Minibinder variants against a DUF7716 domain-containing protein

The target is a DUF7716 domain-containing protein from Gammaproteobacteria.

Target sequence: MRLESNLENVMSEIDSFEWNLYAYIYPDNSICMSSLILIIDDAEEERGDDDEPIYPVAKGYKSFLSVADLQSIKSNLLEQKPDYSQNELLSAVMHYYENDAFILINS

Starting binder sequence: MEPPRLLEEYPESPDTRVYRIELPSGREATLIVPDPDRLVNERGRPFRSASDLVYYLYLVLRR

The two are predicted to dock like this:
Amino acid sequence: MRLESNLENVMSEIDSFEWNLYAYIYPDNSICMSSLILIIDDAEEERGDDDEPIYPVAKGYKSFLSVADLQSIKSNLLEQKPDYSQNELLSAVMHYYENDAFILINS
Amino acid sequence: MEPPRLLEEYPESPDTRVYRIELPSGREATLIVPDPDRLVNERGRPFRSASDLVYYLYLVLRR
Repeated sequence: MRLESNLENVMSEIDSFEWNLYAYIYPDNSICMSSLILIIDDAEEERGDDDEPIYPVAKGYKSFLSVADLQSIKSNLLEQKPDYSQNELLSAVMHYYENDAFILINS
Repeated sequence: MEPPRLLEEYPESPDTRVYRIELPSGREATLIVPDPDRLVNERGRPFRSASDLVYYLYLVLRR
């Protein structure tokens, strides 16, 4: 089974998801809190000859981040700023996605 | 945990059904379920309703 939602809802609930799930993102022009997210269990998805899951690719989604990564991003941001904003959360997710490293927000 | 509310149910394909749900928070999400008629509860029995199926599947994601 698969869960389709958006980035804001996924990050709000991320700590309650199983860590071994994976997030795909619909590649709109700019990733934002309203971006469509598809949560899948990689082990349950049929894969094509290119070793990519058929369903997400056929629907136009691209690989984004694991649930474990998203949980770690949120935990790291919370340690830096317990009262972080939604924009700061989005920046933390995008920083990790682009740089494979946690964001630093000292202000 | 409060159960999600089933808002809409429709086929995506002959073998896949889509369930639009409302979470207790008021947020919406969509479950995309291959072959839901083959799914059984923890006792090996068919689900009595789409709402029961949706509740079970949402709990599975959140273990």

Every verdict on binding, like every structure, comes from a computed prediction and not from a measurement.

1. Entry for the variant with phenylalanine in place of Arg62 of the binder. Predicted verdict: an improved binder over the start. Arginine at this loop position forms a salt bridge with target Glu13 and a hydrogen bond to target Ser16, whereas phenylalanine lies against target Leu3, Ser16 and Phe17. Elsewhere, binder Ser25 gains a hydrogen bond to target Glu13, and binder Arg27 and Ala29 meet target Ser12 and Leu3, respectively. Binder Arg27 loses its salt bridge to target Glu8, and binder Leu61 leaves target Phe17. Covering a hydrophobic patch with a ring probably outweighs the polar contacts given up. This variant becomes the running best.

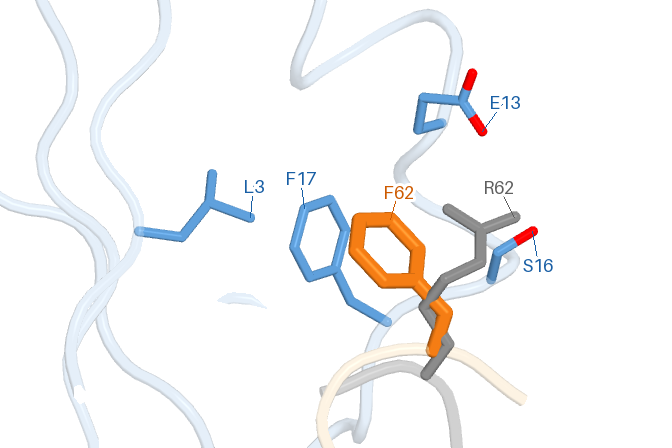
Phenylalanine (orange) in place of binder Arg62 (gray), with target Leu3, Glu13, Ser16 and Phe17 in blue. Throughout, dashed lines are the polar contacts of just the one model drawn; the text follows the consensus of the predictions, so the two can differ.

2. The variant with tryptophan in place of Leu57 is built from the running best, and it is predicted to be the weaker binder. Both side chains reach target Met1 from the binder's helix, but with tryptophan present, binder Val60 loses its own contact with that methionine. The large indole may crowd a site that two smaller side chains can share. Leu57 stays.

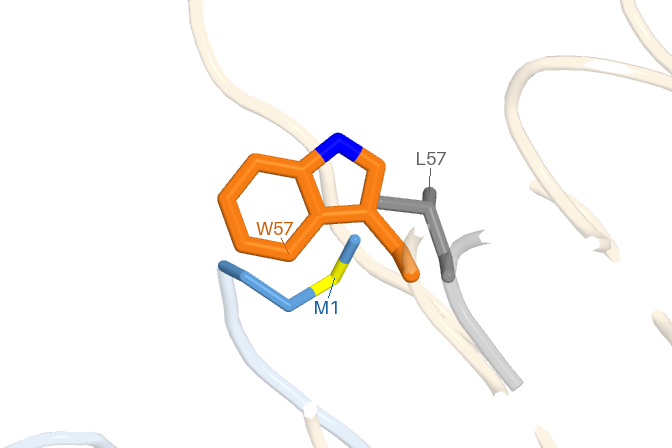
Tryptophan in place of binder Leu57, beside target Met1.

3. A change is made to the binder: tryptophan in place of Ile32. The computed outcome for binding is a steep decline. Ile32, on the third strand, makes a backbone-to-backbone hydrogen bond with target Arg2 and rests against target Arg2 and Tyr55. The variant cannot be placed reliably on the target, so its contacts are unknown. A plausible reading is that the ring system is too big to let the two strands pair. Isoleucine is retained.

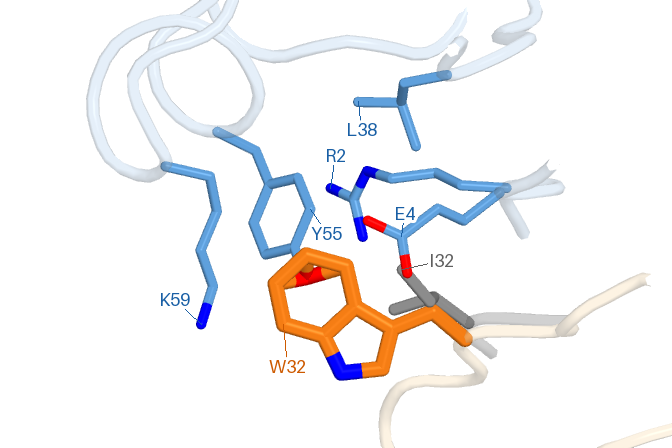
Tryptophan in place of binder Ile32, with target Arg2, Glu4, Leu38, Tyr55 and Lys59.

4. The model suggests that tyrosine in place of Ile32 leaves affinity for the target far lower than that of the running best. Again there is no trustworthy bound arrangement to compare with isoleucine's fit against target Arg2 and Tyr55. Tyrosine is smaller than tryptophan and offers a hydroxyl, yet even its single ring appears too bulky here. The change is dropped.

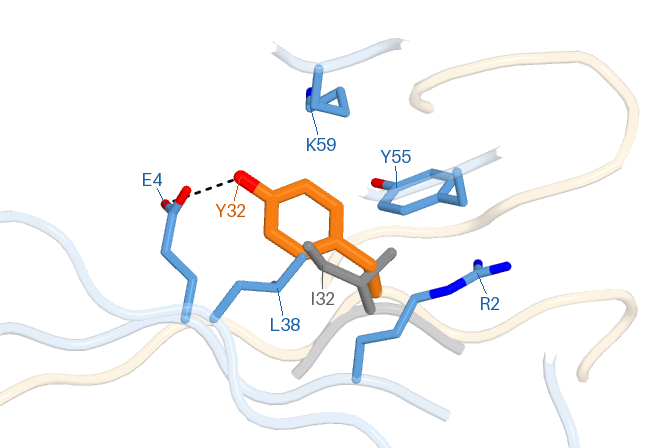
Tyrosine in place of binder Ile32, with target Arg2, Glu4, Leu38, Tyr55 and Lys59.

5. Entry for the variant with lysine in place of Ser25. Predicted verdict: an impaired binder. In the running best, this loop serine hydrogen-bonds to target Glu13. Lysine could in principle pair with that carboxylate, but the prediction leaves the binder's position uncertain. The short hydroxyl may suit a spacing that a long, flexible side chain does not, even one of complementary charge. Ser25 stays.

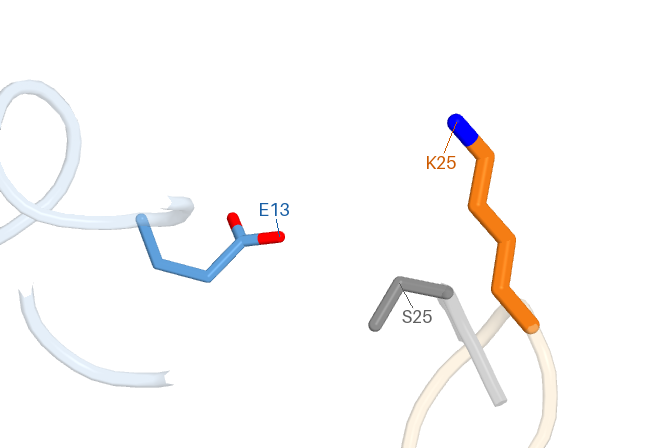
Lysine in place of binder Ser25, near target Glu13.

6. Built from the running best, the variant with arginine in place of Val60 is predicted to be much the stronger binder. This helix position touches target Met1 before and after, and binder Leu61 gains a contact with target Leu21. The hydrocarbon stretch of arginine can stand in for valine against a methionine, and its charge may suit an acid-rich target. The contacts alone do not explain so large a gain. The variant, carrying Arg60 and Phe62, is the new running best.

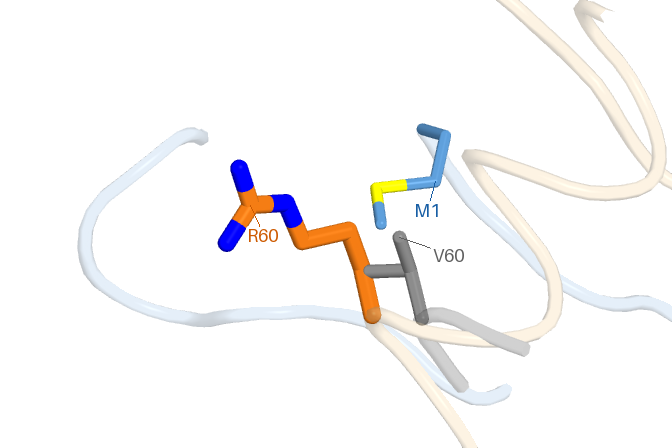
Arginine in place of binder Val60, beside target Met1.

7. The binder receives histidine in place of Leu57, and the modelled outcome for binding is a large decline. Histidine still touches target Met1, and binder Leu31 now does too. However, binder Arg60 loses that methionine, while binder Leu23 and Arg27 no longer lie against target Glu13. A flat, polar imidazole is probably a poorer partner for methionine than leucine is, and the disturbance seems to spread beyond the helix. Leucine is kept.

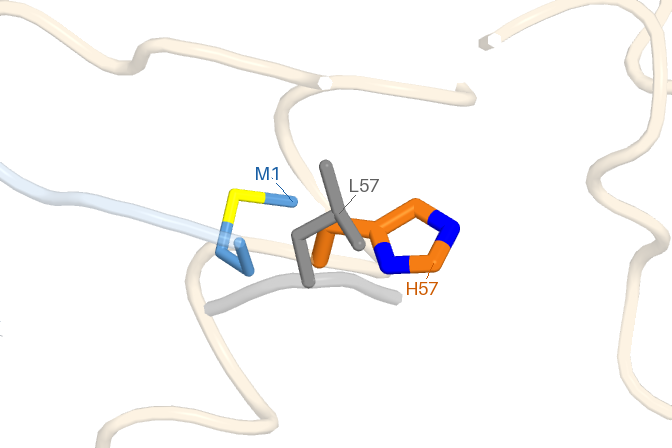
Histidine in place of binder Leu57, beside target Met1.

8. The model suggests that tyrosine in place of Glu12 leaves affinity much lower than before. Glu12, on the binder's first strand, lies against target Tyr55, hydrogen-bonds to it and forms a salt bridge with target Lys59. No dependable complex emerges for the variant. A neutral ring cannot keep the salt bridge, which is a likely reason for the loss. The running best stands.

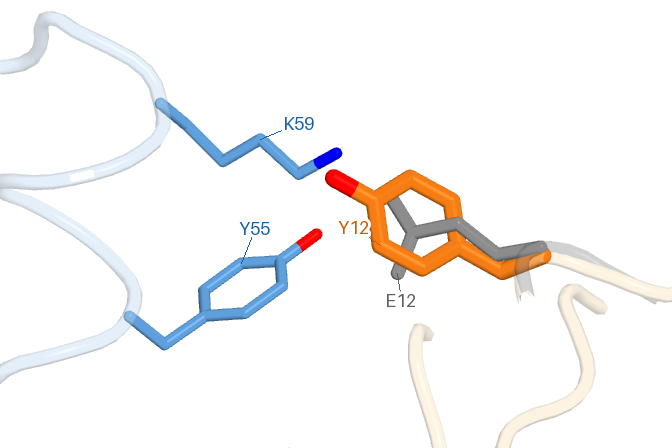
Tyrosine in place of binder Glu12, laid onto the earlier design's pose, with target Tyr55 and Lys59.

9. Entry for the variant with phenylalanine in place of Leu23. Computed verdict: a badly impaired binder. Leucine, on the second strand, sits against target Glu13, whereas phenylalanine reaches target Leu3. Binder Glu28 gains a backbone hydrogen bond to target Asn9, but binder Phe62 loses target Leu3 and binder Leu61 loses target Leu21. The new ring seems to compete with Phe62 for one patch, loosening the binder's C-terminal end. Leu23 stays.

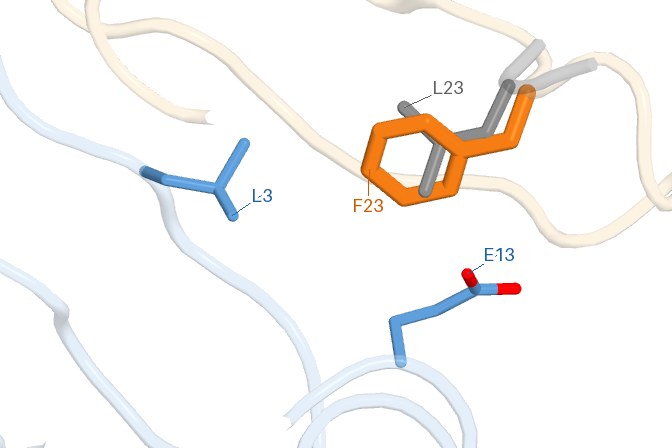
Phenylalanine in place of binder Leu23, with target Leu3 and Glu13.

10. The variant with aspartate in place of Arg60 is built from the running best and is expected to be by far the weaker binder. The arginine's contact with target Met1 disappears, and the new carboxylate sits close to target Glu44. Repulsion between the two acids, together with the loss of cover for the methionine, probably accounts for the fall. Arg60 is retained.

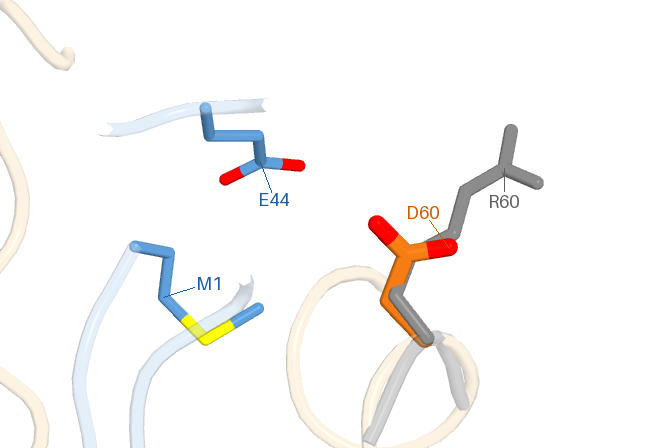
Aspartate in place of binder Arg60, with target Met1 and Glu44.

11. A change is made on the binder's first strand: tryptophan in place of Glu12. The predicted outcome for binding is a sharp decline. As with tyrosine here, the model finds no convincing way to seat the binder. Extra aromatic surface apparently cannot replace a carboxylate that both accepts a hydrogen bond from target Tyr55 and pairs with target Lys59. Glu12 stays.

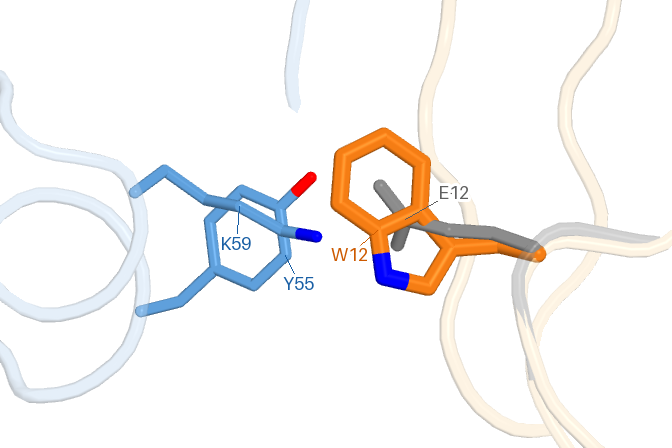
Tryptophan in place of binder Glu12, laid onto the earlier design's pose, with target Tyr55 and Lys59.

12. The model suggests that aspartate in place of Pro34 leaves affinity higher than before. Proline, on the third strand, only grazes target Met1 and Arg2. Aspartate forms a salt bridge with that arginine, and no other contact is gained or lost. The benefit most likely comes from adding a charge pair at a position that contributes little as proline. Asp34 joins Arg60 and Phe62 in the running best.

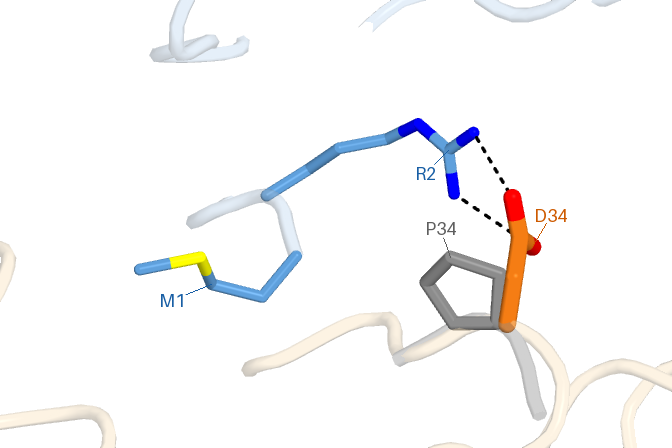
Aspartate in place of binder Pro34, with target Met1 and Arg2.

13. Entry for the variant with valine in place of Ile32. Predicted verdict: an impaired binder. Valine keeps the backbone hydrogen bond to target Arg2 and the contacts with target Arg2 and Tyr55, and it also touches target Glu4. Binder Glu12, however, now lies close to that same glutamate. A side chain shorter by one carbon may fill the site less well and let the two negative charges approach. Isoleucine is kept.

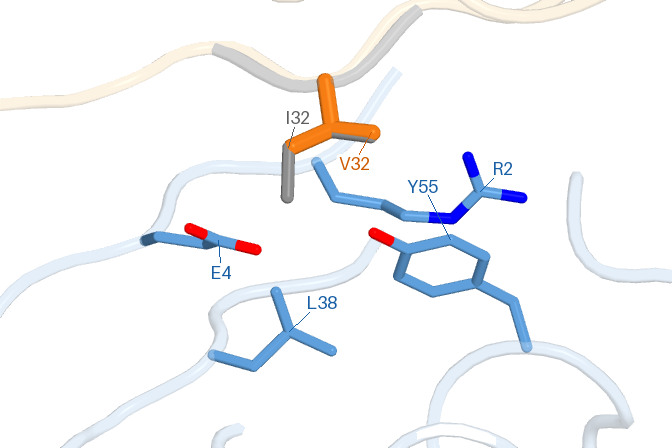
Valine in place of binder Ile32, with target Arg2, Glu4, Leu38 and Tyr55.

14. The variant with arginine in place of the binder's own Met1 is built from the running best, and its predicted binding is neither clearly stronger nor clearly weaker. Neither residue makes a lasting contact with the target from this N-terminal loop. A positive charge with no partner nearby seems to add nothing. The change is not carried forward.

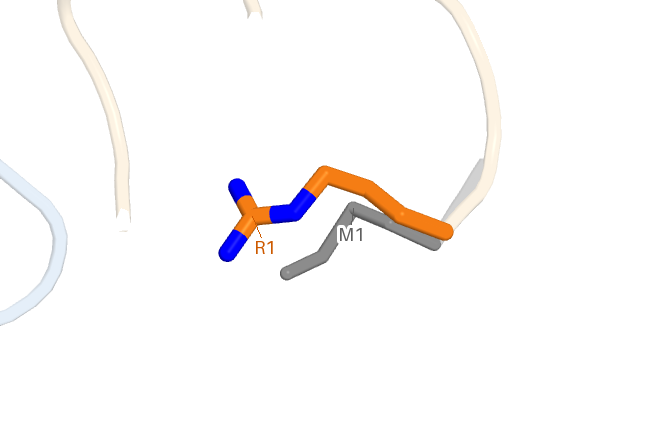
Arginine in place of binder Met1, with no target residue close enough to be drawn.

15. Histidine in place of Leu57 is tried again, now on the running best that includes Asp34. The computed outcome for binding is once more a large decline. Histidine touches target Met1 as leucine does, and this time nothing shifts elsewhere, so the contacts do not explain the result. The repeat points to histidine's polarity or shape more than to the distant losses seen in variant 7. Leu57 stays.

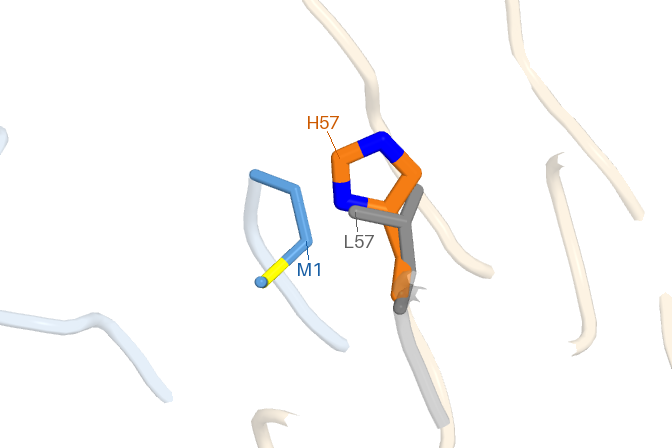
Histidine in place of binder Leu57, shown with target Met1.

16. The model suggests that leucine in place of Ile32 leaves affinity lower than before. The backbone hydrogen bond to target Arg2 survives, but the side chain no longer fits against target Arg2 or Tyr55. Binder Glu12 also loses its close packing with that tyrosine. Since the two residues are isomers, shape is the likely cause: isoleucine branches next to the backbone, which suits a strand and puts its bulk in a different place. The change is dropped.

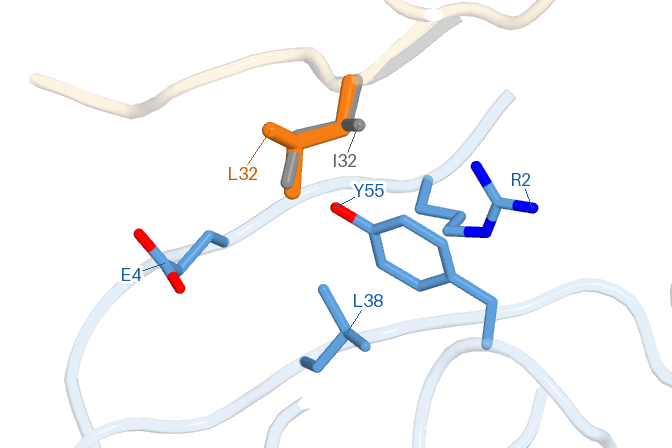
Leucine in place of binder Ile32, with target Arg2, Glu4, Leu38 and Tyr55.

17. Entry for the variant with asparagine in place of Ile32. Predicted verdict: a severely impaired binder. Asparagine keeps the backbone pairing and adds hydrogen bonds to target Arg2, Glu4 and Tyr55, but its packing moves from Arg2 and Tyr55 to Glu4. Binder Thr30 also meets that glutamate, and binder Glu12 brings a like charge near it. Binder Glu12, Arg27 and Phe62 lose their packing against target Tyr55, Asn9 and Leu3, respectively. The new hydrogen bonds probably do not repay the lost nonpolar contact and the cost of taking an amide out of water. Ile32 stays.

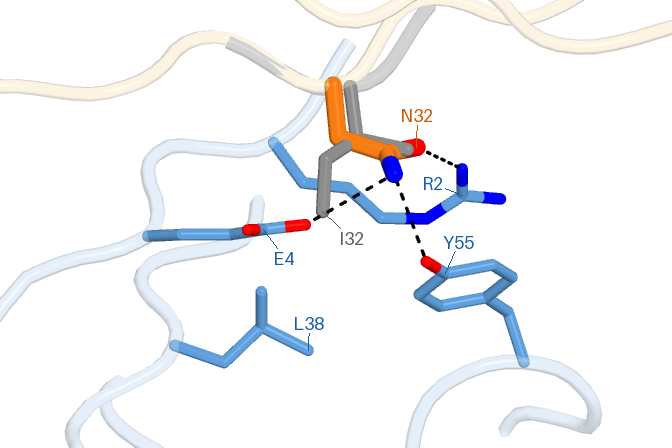
Asparagine in place of binder Ile32, with target Arg2, Glu4, Leu38 and Tyr55.

The best design overall is variant 12, with aspartate in place of Pro34, arginine in place of Val60 and phenylalanine in place of Arg62. It is predicted to bind far better than the start, and its interface is modelled with confidence.

Final binder sequence: MEPPRLLEEYPESPDTRVYRIELPSGREATLIVDDPDRLVNERGRPFRSASDLVYYLYLRLFR

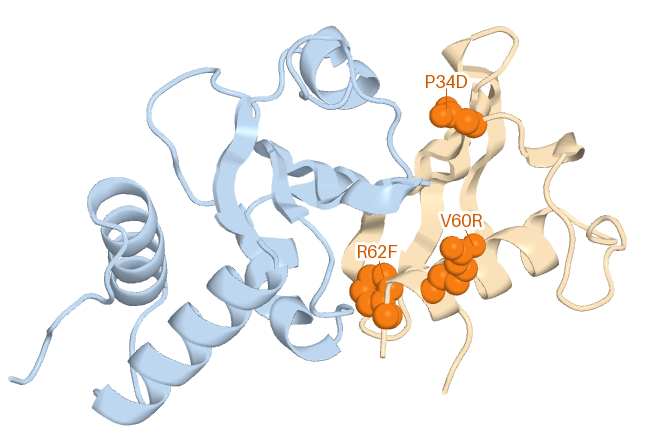
The whole final complex, with the target pale blue, the binder pale orange and the changed side chains Asp34, Arg60 and Phe62 as orange spheres.

The predictions favor a binder whose third strand pairs with the target's N-terminal strand, through backbone hydrogen bonds from binder Thr30 to target Glu4 and from binder Ile32 to target Arg2. Position 32 is best served by a medium, beta-branched, nonpolar side chain, with isoleucine ahead of all five replacements. Acids are favored nearby: binder Glu12 for target Tyr55 and Lys59, and binder Asp34 for target Arg2.

They also favor nonpolar cover for the target's exposed hydrophobic residues. Binder Leu57 and Leu61 meet target Met1, binder Ala29, Leu31 and Leu61 meet target Leu3, and binder Phe62 spans target Leu3 and Phe17. Position 60 suits a long, positive side chain: in the final model, Arg60 lies along target Met1 and forms a salt bridge with target Glu44. Binder Leu23, Ser25 and Arg27 surround target Glu13, supplying packing, a hydrogen bond and a salt bridge.

The changes to avoid, by these predictions, are aromatic or polar residues at binder position 32, aromatic rings at 12, tryptophan or histidine at 57, phenylalanine at 23, lysine at 25 and an acid at 60. Even valine or leucine at 32 is expected to weaken binding.